A lone histidine sits in a loop beside a mostly helical patch of 7,8-dihydroneopterin aldolase from Propionibacterium, our target. The binder is a nanobody, numbered sequentially along its chain rather than by an antibody scheme. All structures and binding effects here are computed, not measured.

Target: MAVAPESGFVVVRLSGISAIGHHGVLAHEKTNGQPFVVDISMLVAEPVSDELSQTVDYSKAARVAAGIIESAPVNLIETLAGRIAEACLGLSRVREVEVTVHKPHAPIEFRFDDVSATVHRRAS

Starting nanobody: QVQLQESGGGLVQAGGSLRLSCAASGNISSLDILGWYRQAPGKERELVASIFSNGFKEYADSVKGRFTISRDNAKNTVYLQMNSLKPEDTAVYYCAAVDFDDDDVEYVGGGRANYWGQGTQVTVSS

Predicted structure:
Amino acid sequence: MAVAPESGFVVVRLSGISAIGHHGVLAHEKTNGQPFVVDISMLVAEPVSDELSQTVDYSKAARVAAGIIESAPVNLIETLAGRIAEACLGLSRVREVEVTVHKPHAPIEFRFDDVSATVHRRAS
Amino acid sequence: QVQLQESGGGLVQAGGSLRLSCAASGNISSLDILGWYRQAPGKERELVASIFSNGFKEYADSVKGRFTISRDNAKNTVYLQMNSLKPEDTAVYYCAAVDFDDDDVEYVGGGRANYWGQGTQVTVSS
């Protein structure tokens, strides 16, 4: 289920956060790495004033995503997306998050443009 | 600056249990991720378990169902309860912490964090 605007809320979206990561099941993926690209949509309450404290820090969200891409490898992009989503839910004011992880250089023996996984998480 | 100190390692028979503790000199509630890594001889350091500031927990597949990570913010301590230990769990176990606002990153083997402990040896005999 995609993160969608609700009355009294706004969706803040970051697209195309990229870094080199070593995620994957194959030995050469863990050794050599490859680019991963992340999109994040965050549902936050509408600001009641024009101040940074009234919204999510999207610079921190970007660092969170890049930092997790660059950290300890996991096997599945579904797992990677879940890690990024849980970290983003830890950011102030975030009610829901949707994270898509793209793996455009996945070692698949077919012509393709991209493979991706999307997770959706809500604050309890 | 946060300093991390592990304790609770030792020698244990297969099937046994140990509880590792990691005491922090700083307030752990301000850290984004706390975790346990391990490094066996001749191998790269690997993530064992992590706990996020919002309580989300992750485990390596090899330890799921056997190990439990937890934190006690009042005691400024993170724990790793290790049950049903196997000889393959033999390693030096390191406590680690991540602060996403801090660009000073320390690489130690295959792990990446802002703060690392000195490690504690766990040896599981058959």

The starting design, which has no reliable pose on the target, is our first baseline, the best design so far. Every change is to the binder.

## Candidate 1

With F52R, N54D, F100A and D101S in place, predicted binding falls. They add charges to CDR2 and take a ring and an acid from CDR3. Neither design docks convincingly, so contacts offer no explanation.

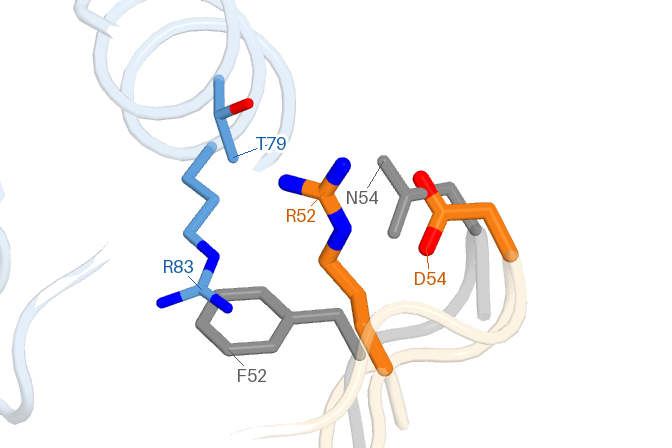
F52R and N54D near target T79 and R83, with the old binder overlaid on the new pose, old side chains gray, new ones orange and target residues blue. Here and below, any dashes link polar atoms that lie close in one sampled model; a bond that most other predictions lack is treated as absent in the text.

## Candidate 2

The takeaway for E58Y is that modelled binding deteriorates. A CDR2 acid becomes an aromatic, and the pose remains uncertain.

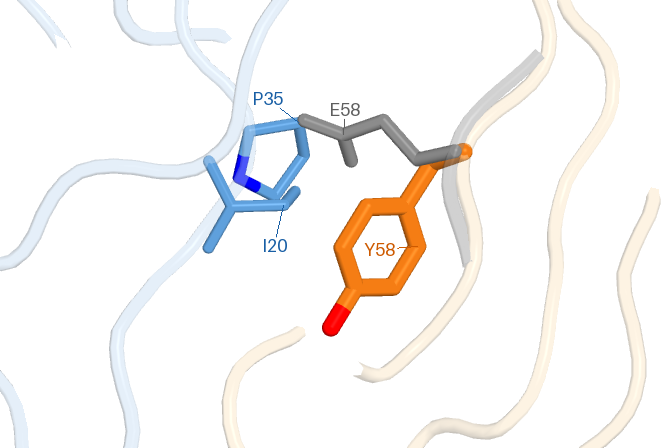
E58Y overlaid near target I20 and P35.

## Candidate 3

F100A alone brings a possible loss of affinity in the model. Removing this CDR3 ring sacrifices hydrophobic surface, though I can't identify a lost partner.

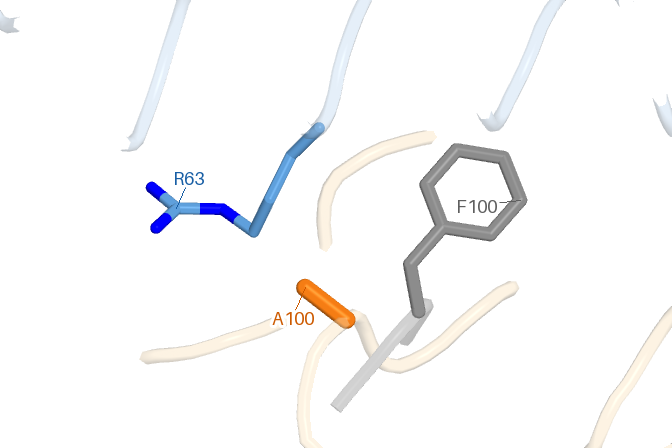
F100A overlaid near target R63.

## Candidate 4

Together, D32E, F100Y and D101N are predicted to be detrimental. They lengthen a CDR1 acid, then add a hydroxyl and remove a charge in CDR3. The binder still has no dependable placement.

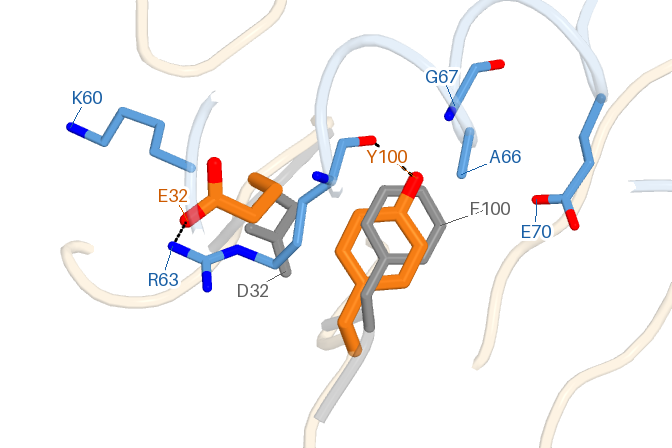
F100Y and D32E overlaid near target K60, R63 and E70.

## Candidate 5

For F100W, we'd expect weaker binding than the baseline's. Enlarging the ring settles the pose no more than removing it does.

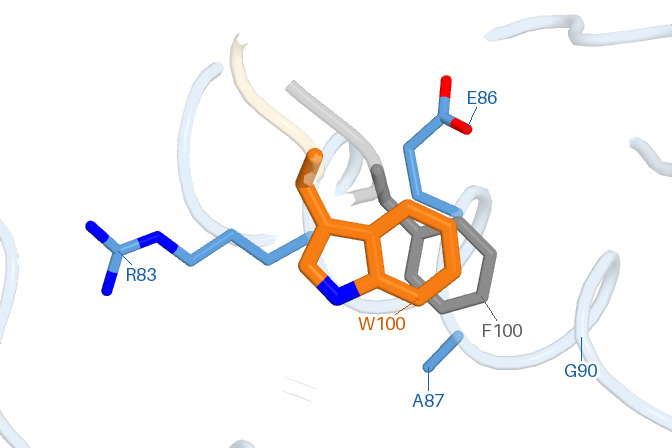
F100W overlaid near target R83, E86, A87 and G90.

## Candidate 6

Carrying R112W, the modelled binder engages the target less readily. A CDR3 cation becomes a bulky aromatic, again without trustworthy contacts. The starting design remains the baseline.

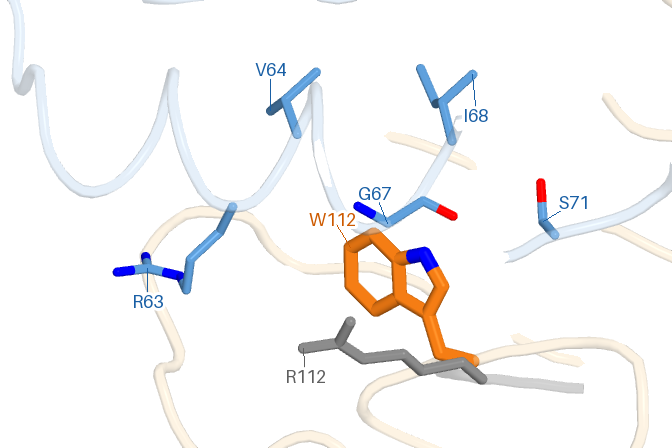
R112W overlaid near target R63, G67, I68 and S71.

## Candidate 7

With I33E, N54R, V108Y and G110R, predicted binding rises, and a credible pose appears. In CDR2, R54 packs against the target's E86 and forms a salt bridge with it. In CDR3, R110 lies along target S71, A72 and P73, with a backbone-to-backbone hydrogen bond to A72.

The binder's E33 and Y108 make no stable contact. I suspect the arginines anchor the pose, but no change is isolated here. All four enter the new baseline.

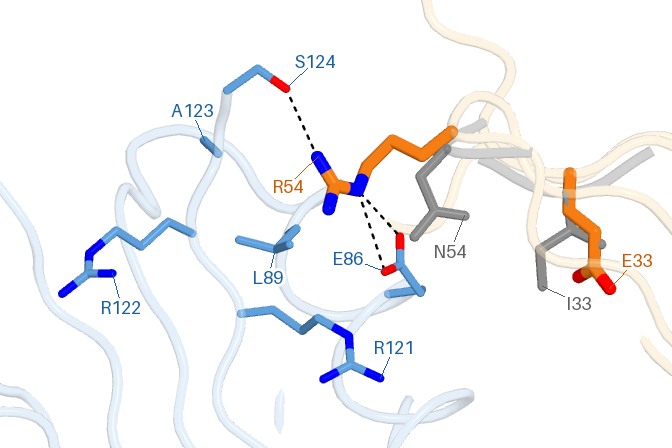
N54R and I33E overlaid near target E86, L89 and R121 through S124.

## Candidate 8

With F52Y, modelled binding deteriorates sharply. In the baseline, this CDR2 phenylalanine rests against target E86 and A87. Add a hydroxyl and the whole pose becomes uncertain, so we can't see why it suffers. The baseline stands.

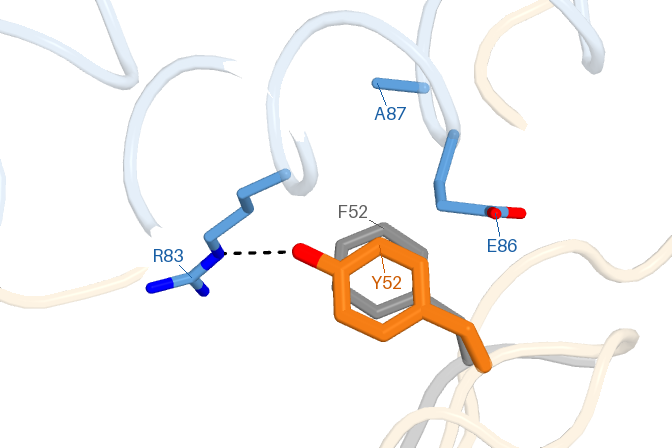
F52Y near target R83, E86 and A87.

## Candidate 9

L31F, F52Y and Y108V together bring a possible affinity gain in the model. Y52 now packs against target E86, without the A87 contact that F52 had. Binder positions 31 and 108 have no stable partner before or after.

Elsewhere, binder D103 gains a salt bridge to target R63, and binder D61 a hydrogen bond to target N75. The binder's F56, Y107 and R110 lose packing against target R83, G67 and A72, respectively. Since F52Y fares so badly alone, its effect seems to depend on the accompanying changes. This becomes the baseline.

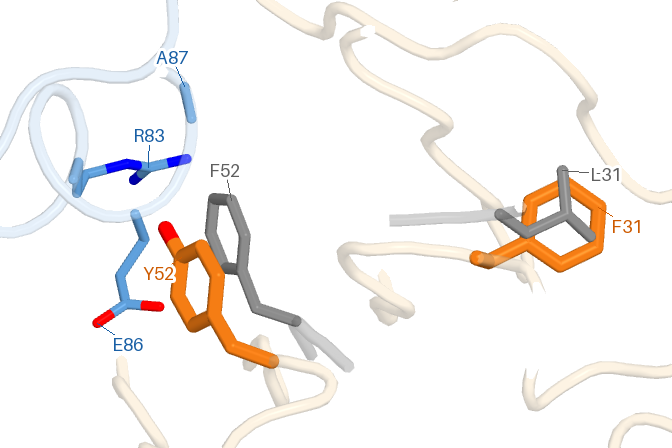
F52Y and L31F near target R83, E86 and A87.

## Candidate 10

F100Y, D101E and D103I are predicted to be severely detrimental, and the pose is no longer reliable. In the baseline, F100 packs on target A87, and D103 pairs with target R63. D101 touches target L91, hydrogen-bonds to S92, and holds K60 through a salt bridge and a backbone hydrogen bond.

Lengthening one acid and making the other hydrophobic may spoil the match to this basic patch, though the new hydroxyl could contribute. None is kept.

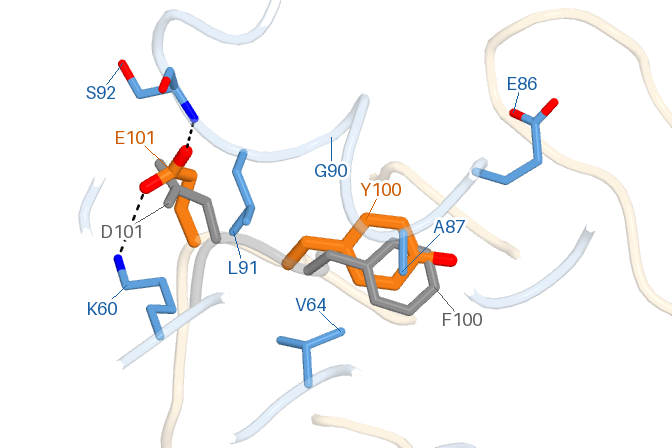
F100Y and D101E near target K60, A87, L91 and S92.

## Candidate 11

For D103E, we'd expect stronger binding than the baseline's. Curiously, the longer acid gives up the salt bridge to target R63 and finds no lasting replacement.

Instead, binder D32 pairs with target K60, Y52 shifts from target E86 to A87, and R54 gains packing on target G90. Hydrogen bonds from binder R54 to the target's R122 backbone and from binder D61 to target N75 disappear. The benefit probably comes from this reseating, and D103E joins the baseline.

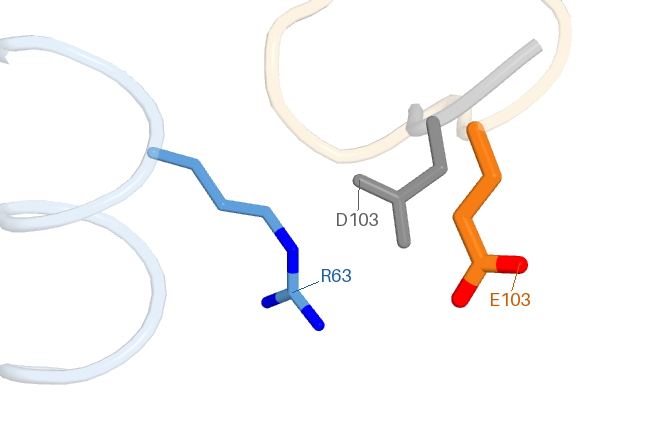
D103E overlaid near target R63.

## Candidate 12

Carrying Y52F, R54N, E103D and R110G, the modelled binder engages the target less readily. R110 in the baseline packs against target H22 and P73 and hydrogen-bonds to H22 and the backbones of K30, T31 and A72. Glycine merely grazes A72 and P73.

N54 keeps the packing on target G90 but loses L89, and replaces the E86 salt bridge with a hydrogen bond to that residue's backbone. Position 52 still touches target A87, position 103 remains unpartnered, and binder E33 gains a salt bridge to target R83. Losing the arginines is the likeliest cost, and the baseline stays.

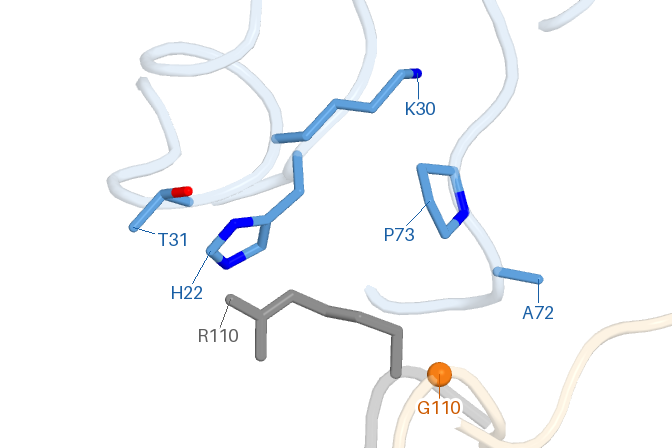
R110G near target H22, K30, T31, A72 and P73.

## Candidate 13

With R110Y alone, predicted binding falls. Tyrosine retains the backbone hydrogen bond to target A72 and the packing on P73, but loses H22, K30 and T31. Bulk is apparently not enough: arginine's long, flexible side chain carries several hydrogen-bond donors, well suited to backbone carbonyls. We keep R110.

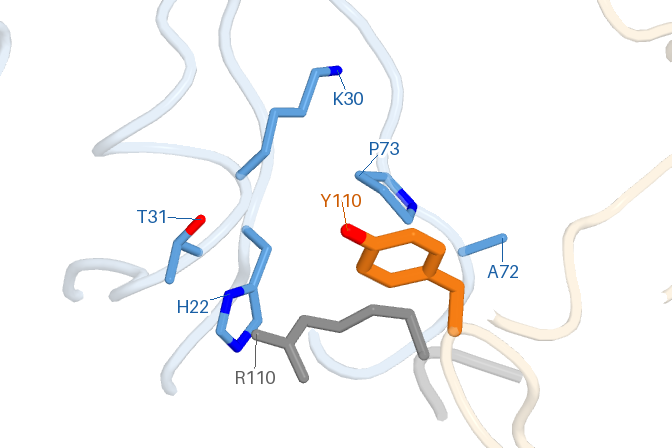
R110Y near target H22, K30, T31, A72 and P73.

## Candidate 14

Combine L34V, Y52F, R54N and R110Y, and modelled binding deteriorates badly. Y110 again holds only target A72 and P73. N54 hydrogen-bonds to target E86 and its backbone, giving up the salt bridge and the packing on L89 and G90.

The ring at 52 moves from target A87 to E86, binder F100 gains packing on target K60, and CDR1 position 34 has no stable contact either way. The drop exceeds that of R110Y alone, so the other changes appear to add to the cost. All are discarded.

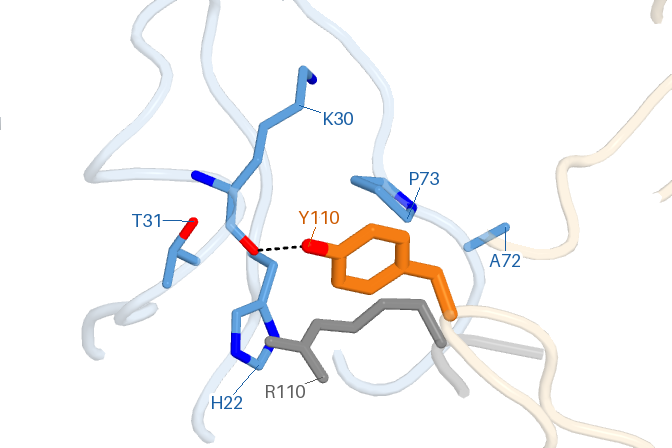
R110Y, within the combined variant, near target H22, K30, T31, A72 and P73.

## Candidate 15

R54N by itself points to a large predicted loss of affinity. Asparagine hydrogen-bonds to target E86 and its backbone, but lacks the charge for a salt bridge and no longer packs on L89 and G90. Both charge and reach plausibly matter, so R54 stays. Candidate 12 includes this change yet loses less, so these effects don't simply add.

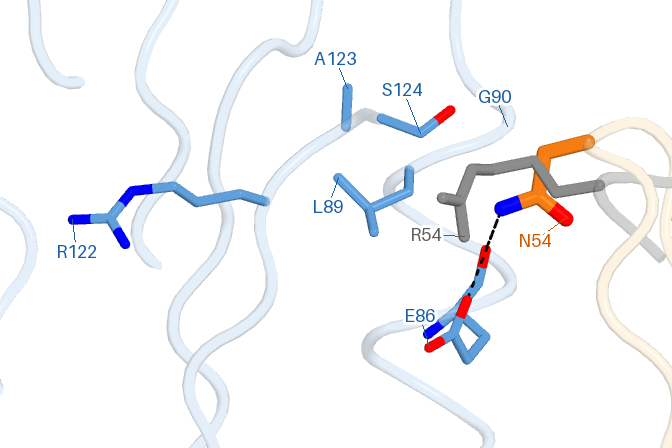
R54N near target E86, L89, G90 and A123.

## Candidate 16

E33I is predicted to be highly beneficial. It restores the starting CDR1 isoleucine, although neither side chain holds a stable target contact here. The only new contact is binder Y52 packing on target E86, which hardly explains so large a gain. Perhaps a hydrophobic residue supports the binder's loops better than an acid does. This becomes the baseline.

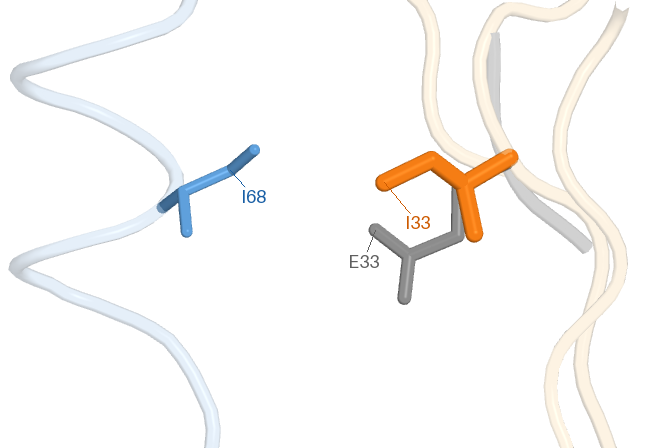
E33I overlaid near target I68.

## Candidate 17

For D32G, we'd expect much weaker binding than the baseline's. The salt bridge to target K60 disappears, and glycine offers nothing in its place. Binder I33 picks up target I68, while F100 loses target G67 and gains K60. I infer that the charge pair helps position the binder, though glycine may also loosen CDR1. D32 stays.

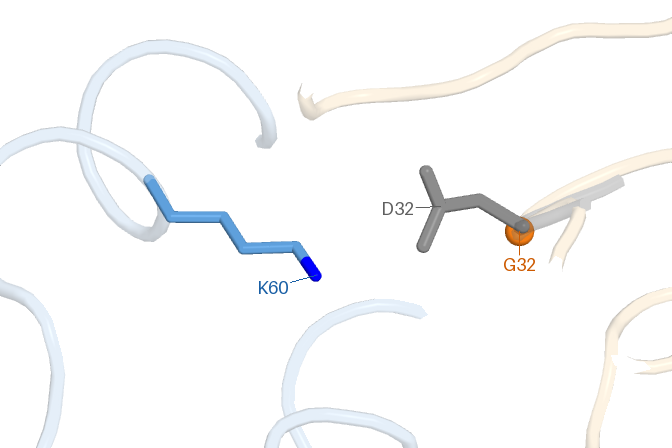
D32G near target K60.

## What the target wants

Candidate 16 is the best overall, with a confidently modelled interface and far better predicted binding than the start. It retains L31F, F52Y, N54R, D103E and G110R.

Best design: QVQLQESGGGLVQAGGSLRLSCAASGNISSFDILGWYRQAPGKERELVASIYSRGFKEYADSVKGRFTISRDNAKNTVYLQMNSLKPEDTAVYYCAAVDFDDEDVEYVGRGRANYWGQGTQVTVSS

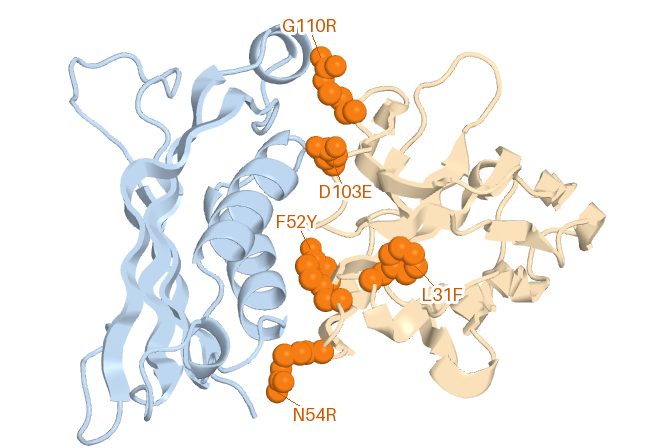
The whole complex, with the target pale blue, the binder pale orange and side chains that differ from the start as orange spheres.

The predictions favor arginine at binder positions 54 and 110. R110 hydrogen-bonds to target H22 and the backbones of T31 and A72, and packs on H22 and P73. R54 lies against target L89, G90 and A123. Its E86 salt bridge is absent from this final model, so reach may count as much as charge.

They also favor complementary charges. Binder D32 pairs with target K60, and D101 with K60 and R63, despite sitting near the target's acidic D57. Binder E58 pairs with target R83, and R112 with target E70, which also hydrogen-bonds to binder Y107.

Aromatics cover the helices: binder F100 on target R63, V64, G67 and I68, Y52 on R83, E86 and A87, and F56 on E86. Framework L47 adds packing on target A72. Of these, only position 52 is changed singly in a reliable pose, and its preference depends on context.

The predictions prefer isoleucine over glutamate at binder position 33 and glutamate over aspartate at 103, apparently for indirect reasons. They argue against glycine at 32, asparagine at 54, tyrosine at 110, and changing 100, 101 and 103 together as in candidate 10.